The target is a MoaD/ThiS family protein from Ilumatobacteraceae, a member of a family of small sulfur carriers with a ubiquitin-like fold. Its site spans a face of beta strands, the adjoining loops, a short helix and the start of the C-terminal tail.

Target sequence: MAQVTFAKALQRHVDCPPATIEADTLRGVFDGYFAQFPAARTYVLDEHGAVRRHIAVFVAGELIADRGGLADGVDADDDVHVFQALSGGAT

The binder is a nanobody, which starts as: QVQLQESGGGLVQAGGSLRLSCAASGRTDSINSMGWFRQAPGKEREFVATIDLSDGRAYYTDSVKGRFTISRDNAKNTVYLQMNSLKPDDTAVYYCAATLDDDDIVYSAENVDYWGQGTQVTVSS

A model of the two together, with the target as the first chain:
């Protein structure tokens, strides 16, 4: 099961606590995560389901390759970290 | 003010190794993370690696996985980039980068608060 963790700055703006999700791809991890914490979805994904430009996602400490399809593989016990760029913040 | 000074660049054969250093000085107690970017001729500056100084977690771009290691020495306010198995495609000016307190790490040029002057790394075939 993958451990999903958001940057503390994001946690101050939206309900996105750490959680464990069972899935084989980043898409599946986010689908499972946003089913539990739906308010976080629009902060991370755009209307097309792609990761927003001001959001960085790392799987096992590595920046993801597929921001649109989210097809990156996720192994058991992988960490998924989600960060927000300060310069890209929308008010 | 924070000043960043890179060192350790140079010319190396493909398959070789280099260790870059970045020493921070000035108001260093507010630095949240430090990292490395690189810029090859004719390309935009790209993220390489970063380390969160609060917990020591390291983050890497996918093209350097398993070859590069970022580490820190908090006593010296210095981060290192150990670059192994170097390829000609790694040829670039390597820039140290830092971001201040806000729980975010440095991973894009837009969220960098301070840049170093750069050190040239050249990998010959």
């Amino acid at each position: 099961m993958a451990q999903v963790t958001f940057a503390k700055a994001l946690q101050r703006h939206v309900d996105c606590p750490p959680a464990t999700i069972e899935a084989d791809t980043l898409r599946g991890v986010f689908d499972g995560y946003f089913a539990q914490f739906p308010a976080a979805r629009t902060y991370v994904l755009d209307e097309h389901g792609a990761v927003r430009r001001h959001i960085a996602v790392f799987v096992a400490g590595e920046l993801i390759a597929d921001r649109g399809g989210l097809a990156d593989g996720v192994d058991a016990d992988d960490d998924v970290h989600v960060f927000q760029a300060l310069s890209g913040g929308a008010t | 003010q924070v000043q960043l000074q890179e060192s350790g660049g140079g010319l190396v054969q493909a398959g070789g190794s280099l260790r870059l250093s970045c020493a921070a000085s000035g108001r260093t107690d507010s630095i949240n993370s430090m990292g490395w970017f690189r810029q090859a001729p004719g390309k935009e500056r790209e993220f390489v690696a970063t380390i969160d100084l609060s917990d020591g977690r390291a983050y890497y771009t996918d093209s350097v996985k398993g070859r590069f290691t970022i580490s820190r020495d908090n006593a010296k306010n210095t981060v290192y980039l150990q670059m192994n198995s170097l390829k000609p495609d790694d040829t670039a000016v390597y820039y140290c980068a830092a971001t201040l307190d806000d729980d975010d790490i440095v991973y894009s040029a837009e969220n960098v608060d301070y840049w170093g002057q750069g050190t040239q790394v050249t990998v010959s075939s």

All structures and outcomes here are model predictions, and experiments might show otherwise. Numbering runs sequentially along each chain, not by an antibody scheme. Substitutions are always in the nanobody, and each mutant is built on and compared with the template, the best design so far.

The first mutant is Y59F+D103E+D104Q+Y107R. In CDR2, Tyr59 lies against the target's Phe58, His81 and Phe83. In CDR3, Asp103 meets target Lys8 and pairs with Arg12, Asp104 skims the surface near Gln84, and Tyr107 rests on Ala56, Gln84 and Ala85 while hydrogen bonding to the backbone of His54 and Ala85. The combination is predicted to be damaging. No reliable complex emerges, though burying arginine's charge in place of a ring is one plausible cost.

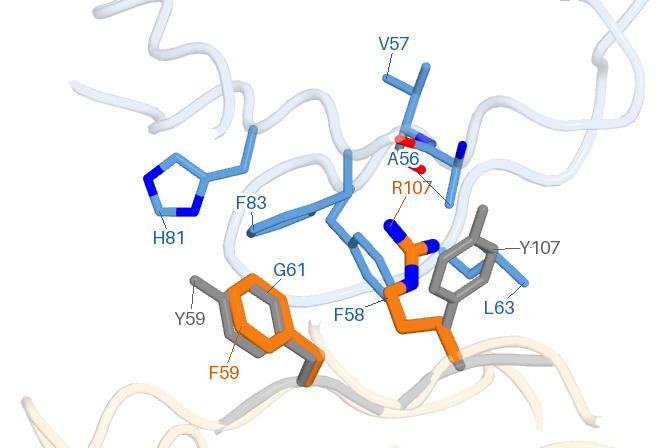
Y107R and Y59F overlaid on the template's pose near target Ala56, Phe58, His81 and Phe83, with old side chains gray, new ones orange and target residues blue. These views use one predicted model apiece and draw its polar contacts as dashes; the discussion ignores those that don't recur across predictions.

A58S adds a hydroxyl to a CDR2 residue that only grazes the target's Gly61. It is predicted to be tolerated, with no real change. Serine is just as peripheral, and although neighboring Tyr59 now reaches Gly61, the template stays.

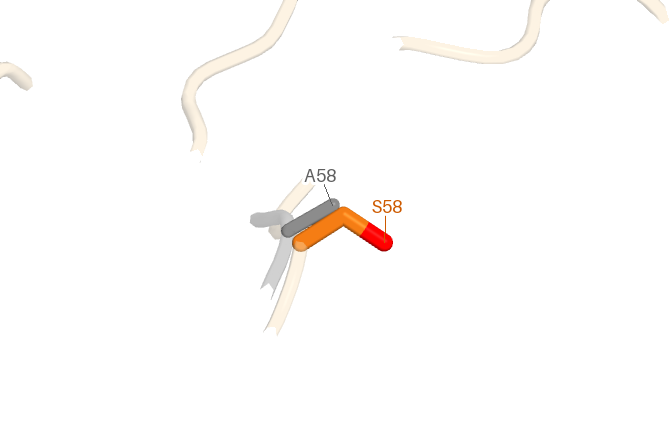
A58S, with no target residue near enough to be drawn.

Y59F alone removes the hydroxyl from the ring that sits on the target's Phe58, His81 and Phe83. The predicted effect is neutral, and Tyr59 is kept. Phenylalanine holds Phe58 and His81 but not Phe83, suggesting that the ring matters more than its hydroxyl.

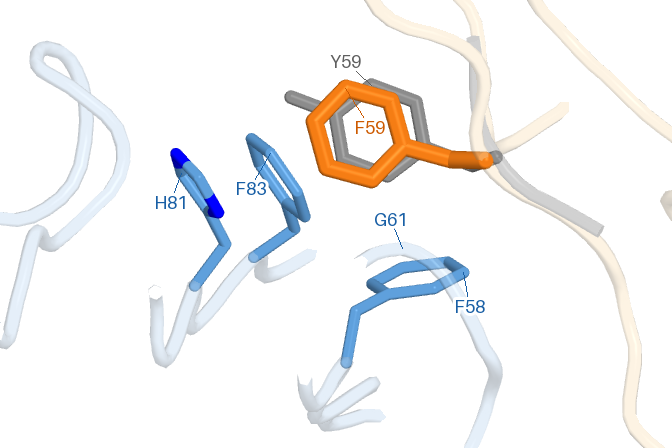
Y59F beside target Phe58, Gly61, His81 and Phe83.

D102Y+Y107F replaces an aspartate at the fringe of the target's Arg12 and the tyrosine that hydrogen bonds to its His54 and Ala85 backbone. This pair is predicted to be damaging, and the binder cannot be placed with certainty. Either the lost hydroxyl or the added bulk at 102 could be responsible.

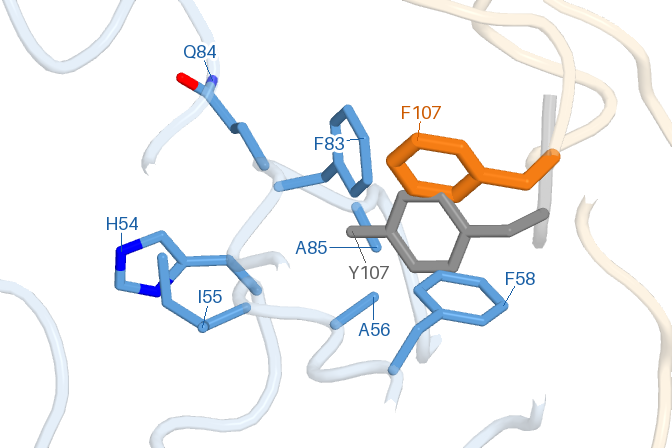
Y107F among target His54, Ala56, Phe83 and Ala85.

E110S shortens a CDR3 glutamate that brushes the target's Ser87. The prediction is that it is tolerated without gain, so it is not adopted. Serine lies loosely along target residues Ala85 to Gly88, where the negative charge appears dispensable.

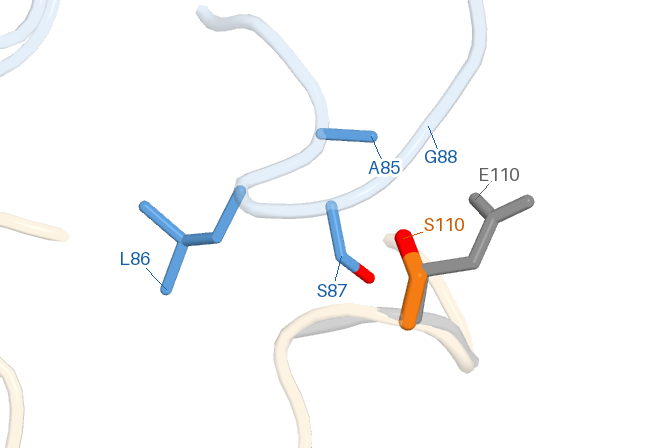
E110S by target Ala85, Leu86, Ser87 and Gly88, with the old binder overlaid on the new pose.

R57Y+Y59Q+D104K+N111L alters the Tyr59 ring and residues in light contact with the target: Arg57 by His81, Asp104 by Gln84 and Asn111 by Ala85 and Leu86. Together they are predicted to be damaging. With no dependable structure the cause is open, but glutamine would be a poor stand-in for a ring among aromatic neighbors.

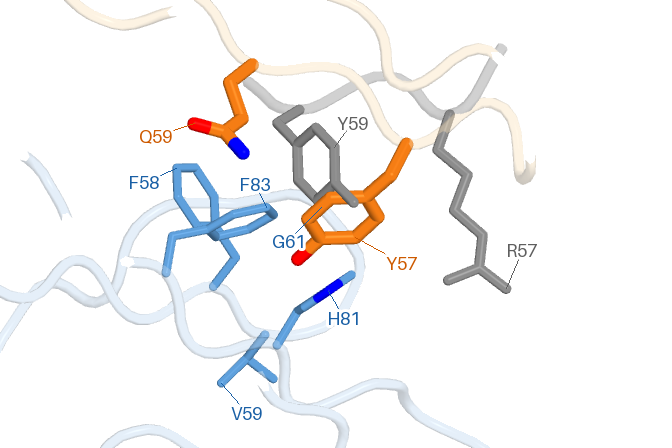
Y59Q and R57Y near target Phe58, Gly61, His81 and Phe83.

In D104N+V112T, the aspartate sits loosely among the target's Ala7, Ala9, Phe83, Gln84 and Leu86, while the valine has no lasting target contact. The mutant is predicted to be advantageous and becomes the template. Asn104 hydrogen bonds to the backbone of Gln84, and Thr112 stays clear of the target. An amide can donate a hydrogen bond where a carboxylate cannot, which makes D104N the likelier contributor, although it is not tested alone.

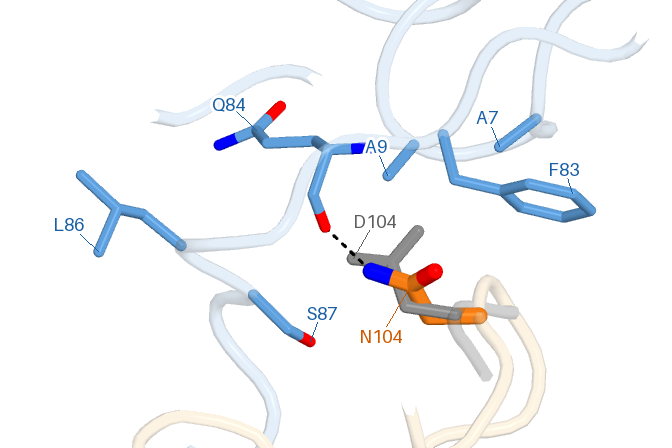
D104N with target Ala7, Ala9, Phe83, Gln84 and Leu86.

R57N+Y59S+D101N+D103Y follows. In this template Arg57 forms a salt bridge with the target's Asp79 and leans on His81, Tyr59 covers the aromatic patch and Gly61, and Asp103 lies on Lys8 and Ala9 while pairing with Arg12; Asp101 has no regular partner. The set is predicted to be severely damaging. No credible binding mode remains, probably because charge pairing and ring packing are removed together.

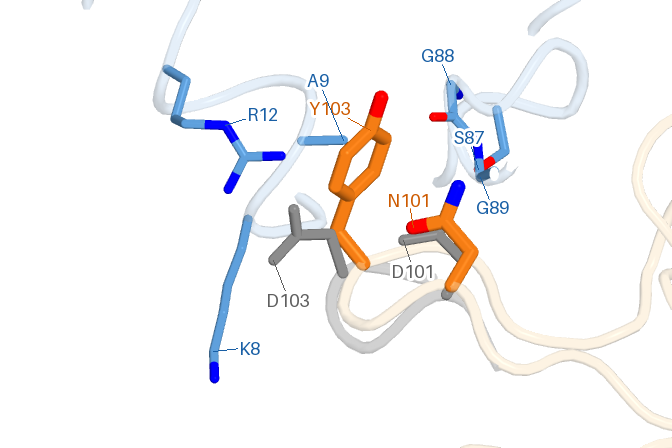
D103Y and D101N overlaid on the template's pose near target Lys8, Ala9, Arg12 and Ser87.

Y59L+D102E+D103E+N104D changes the ring on the target's Phe58, the noncontacting Asp102, the partner of target Arg12 and the amide bonded to target Gln84. A severely damaging effect is predicted, and the complex is too uncertain to inspect. Leucine lacks a flat aromatic face and aspartate lacks the donor, so both are suspects.

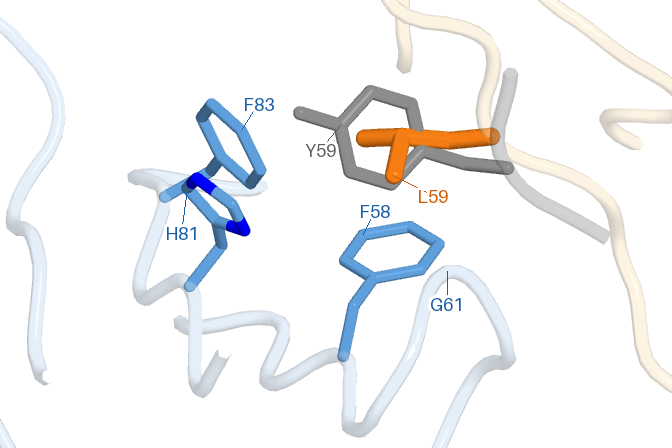
Y59L against target Phe58, Gly61, His81 and Phe83.

R57S+Y59V+D101E+D103R replaces the partners of the target's Asp79, Phe58 and Arg12, along with the unengaged Asp101. It is predicted to be severely damaging, with no trustworthy placement. Arginine at 103 would face the positive Lys8 and Arg12, though repulsion cannot be separated from the losses in CDR2.

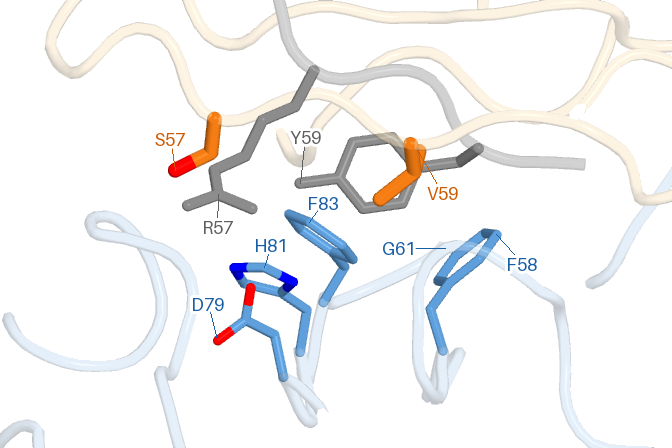
Y59V and R57S near target Phe58, Asp79, His81 and Phe83.

Y107W enlarges a ring that, in the current template, rests on just the target's Ala56 and Ala85. This substitution is predicted to be advantageous and is carried forward. Tryptophan keeps those contacts and extends to His54, Ile55 and Gln84. The broad indole probably fills the space over the small alanines more completely.

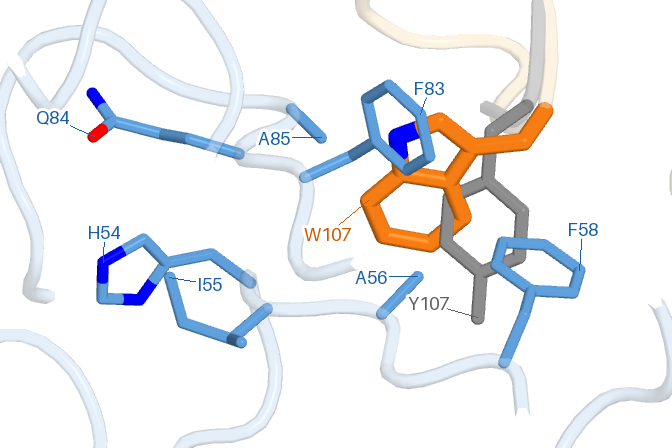
Y107W among target His54, Ile55, Ala56, Gln84 and Ala85.

A58T+W107H changes the alanine near the target's Gly61 and the indole spanning His54 to Ala56, Gln84 and Ala85. The predicted result is damaging. Thr58 remains marginal, while His107 contacts Ala56, Phe83 and Ala85 and hydrogen bonds to the Gln84 backbone. That bond apparently does not repay the loss of packing on His54 and Ile55.

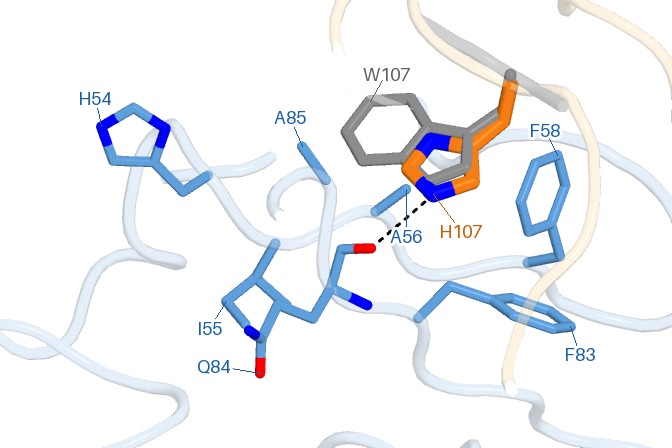
W107H with target His54, Ile55, Ala56, Phe83, Gln84 and Ala85.

R57N+D102N+D103E+N104D covers the residues bridging to the target's Asp79 and Arg12, the amide bonded to Gln84, and Asp102, which makes no stable contact. This mutant is predicted to be damaging. Asn57 and Asn102 are out of contact, Glu103 keeps only Ala9, and Asp104 loses the backbone hydrogen bond. The combined loss of polar links is the likely explanation.

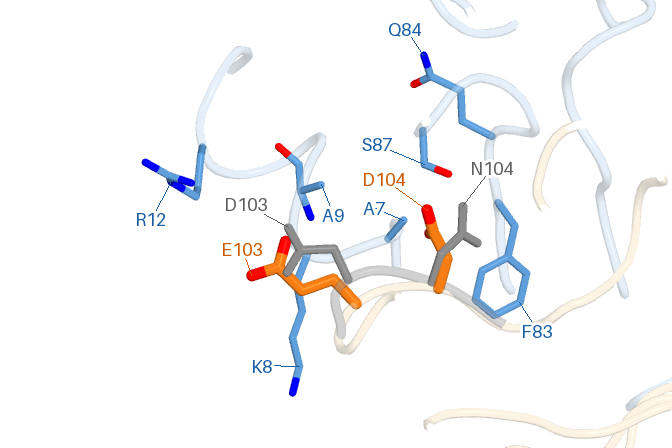
D103E and N104D near target Lys8, Ala9, Arg12 and Gln84.

A58T+E110S+N111L+T112V acts on the edges of the interface: Ala58 is near the target's Gly61, Glu110 now lies on Leu86, Asn111 lies on Ala85, and Thr112 is off the target. The combination is predicted to be advantageous and becomes the template, restoring the original Val112. Leu111 packs against both Ala85 and Ser87, while Thr58 and Ser110 make only glancing contact and Val112 none. Nonpolar cover of the target's tail may be the benefit, but no substitution is isolated.

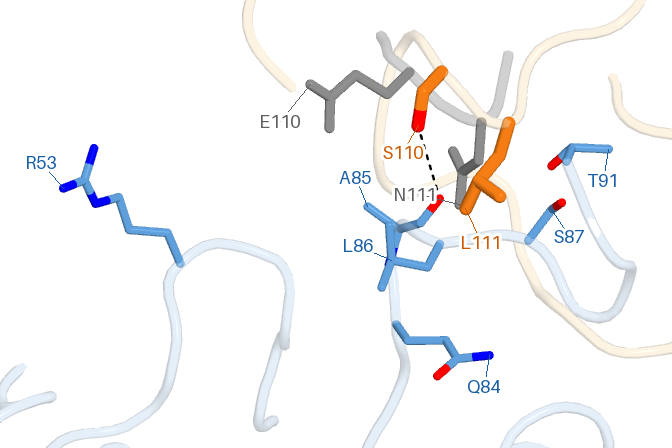
E110S and N111L along target Gln84, Ala85, Leu86 and Ser87.

T58I+Y59T+S108V+S110N swaps the ring on the target's Phe58, His81 and Phe83, plus residues that merely skirt Gly61 (Thr58) or Ala85 (Ser108 and Ser110). It is predicted to be severely damaging and gives no convincing complex. Loss of the aromatic ring is a likely cause, though it never occurs without other substitutions.

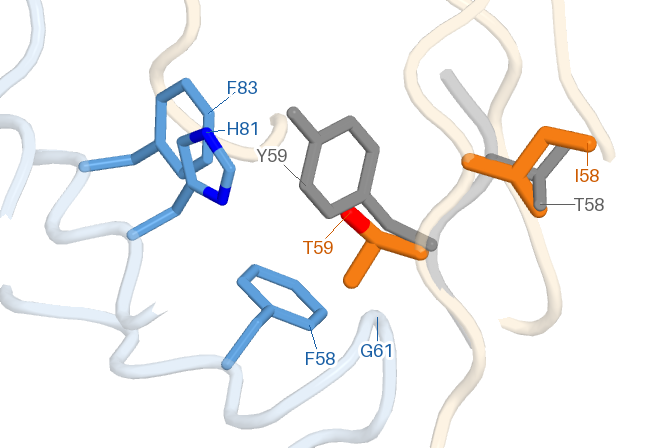
Y59T and T58I overlaid on the template's pose near target Phe58, Gly61, His81 and Phe83.

D103E alone lengthens the acid that lies on the target's Lys8 and Ala9 and pairs with Arg12. It is predicted to be tolerated, with no clear difference, and Asp103 stays. Glutamate keeps all these contacts, so charge seems to matter more than length. The earlier mutants containing D103E probably suffered from their other substitutions.

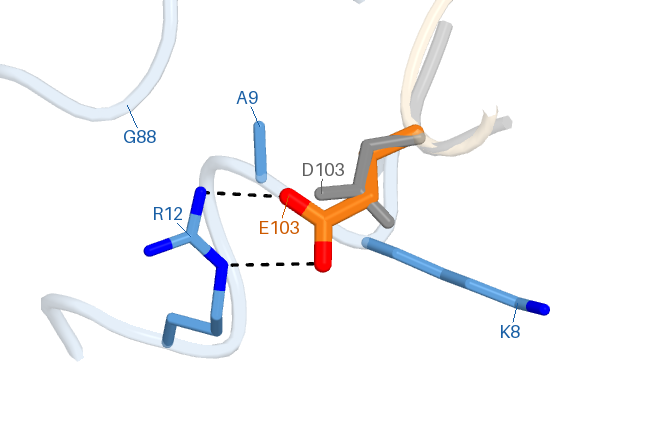
D103E facing target Lys8, Ala9 and Arg12.

W107H alone shrinks the side chain that now covers the target's His54 to Ala56 and Phe83 to Ala85. The substitution is predicted to be damaging. Histidine contacts Ala56, Phe58, Phe83 and Ala85 but gives up His54, Ile55 and Gln84. The salt bridges from binder Arg57 to target Asp79 and binder Lys65 to target Glu62 also disappear, suggesting that the large ring helps seat the whole nanobody.

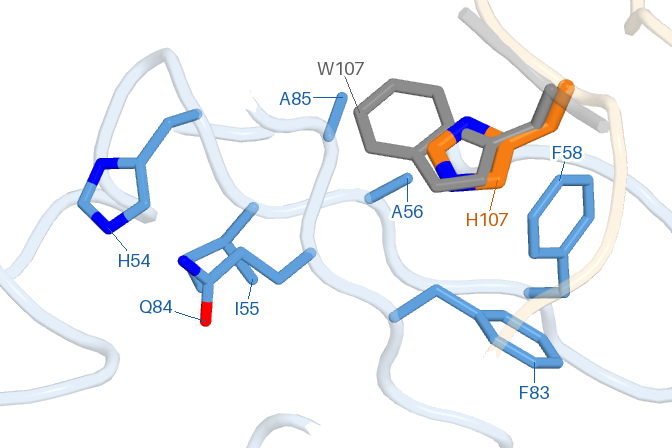
W107H among target His54, Ile55, Ala56, Phe58, Phe83 and Ala85.

D101Y+D102E+N104D+S108A replaces the amide bonded to the target's Gln84 and residues in faint contact with its Ser87, Lys8 and Ala85. The outcome is predicted to be damaging. Tyr101 and Glu102 find no partner, Ala108 stays marginal, Asp104 only brushes Gln84, and binder Asp103 slips off Ala9. The missing hydrogen bond again fits a preference for asparagine at 104.

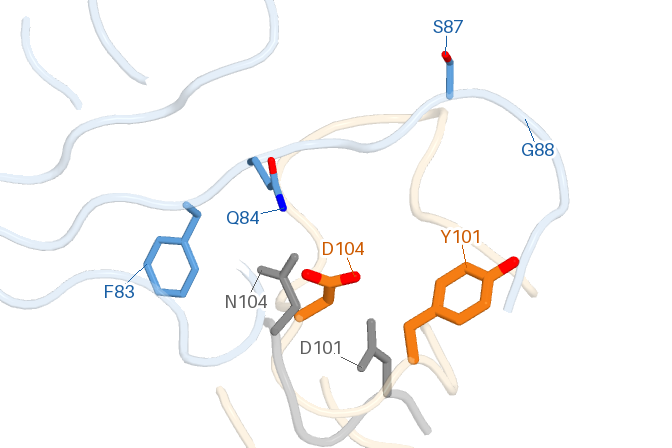
N104D and D101Y near target Phe83, Gln84, Ser87 and Gly88.

W107V puts a small branched side chain in place of the indole lying across the target's His54 to Ala56 and Phe83 to Ala85. It is predicted to be severely damaging. Valine reaches only Phe58 and Ala85. Binder Asp103 gains backbone hydrogen bonds to target Lys8 and Ala9, and Ser108 settles on Ala85, but these seem unable to offset the lost packing.

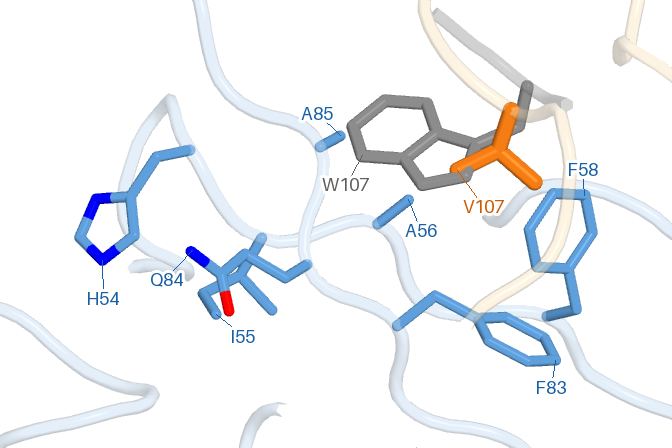
W107V with target His54, Ala56, Phe58, Phe83 and Ala85.

The best design overall is A58T+D104N+Y107W+E110S+N111L relative to the start. It is predicted to be a large improvement, and its interface is modeled with confidence.

Final sequence: QVQLQESGGGLVQAGGSLRLSCAASGRTDSINSMGWFRQAPGKEREFVATIDLSDGRTYYTDSVKGRFTISRDNAKNTVYLQMNSLKPDDTAVYYCAATLDDDNIVWSASLVDYWGQGTQVTVSS

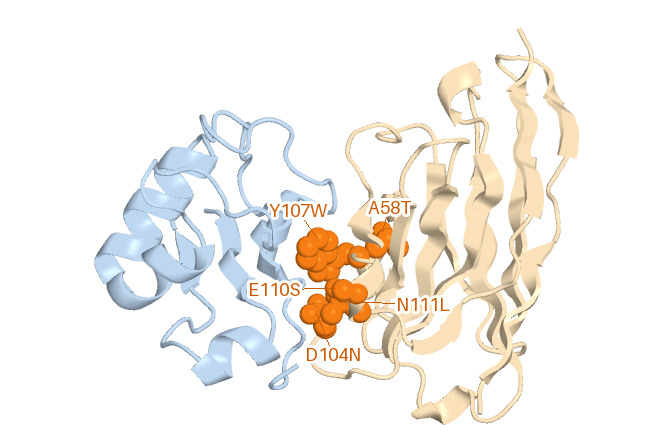
The whole final complex, with the target pale blue, the binder pale orange and the side chains that differ from the start as orange spheres.

The predictions favor a binder that covers the target's strand face with aromatic rings. Position 107 does best with tryptophan, spread over target His54 to Ala56 and Phe83 to Ala85. Position 59 suits tyrosine or phenylalanine against target Phe58 and His81. Binder Phe47 and Ile105, never varied, add packing on Phe58 and Phe83, and binder Tyr60 pairs backbone to backbone with target Gly61 and Leu63.

Around this core, the models favor an acid of either length at 103 for target Arg12 and, on evidence from combined substitutions, asparagine at 104 for the Gln84 backbone, arginine at 57 for Asp79 and leucine at 111 over Ala85 and Ser87. Binder Lys65 supplies an untested salt bridge to target Glu62, while positions 58 and 110 accept serine with little effect. The predictions argue against a smaller side chain at 107 and, less directly, against a nonaromatic residue at 59, a return to aspartate at 104, or removal of the charges that face the target's Arg12 and Asp79.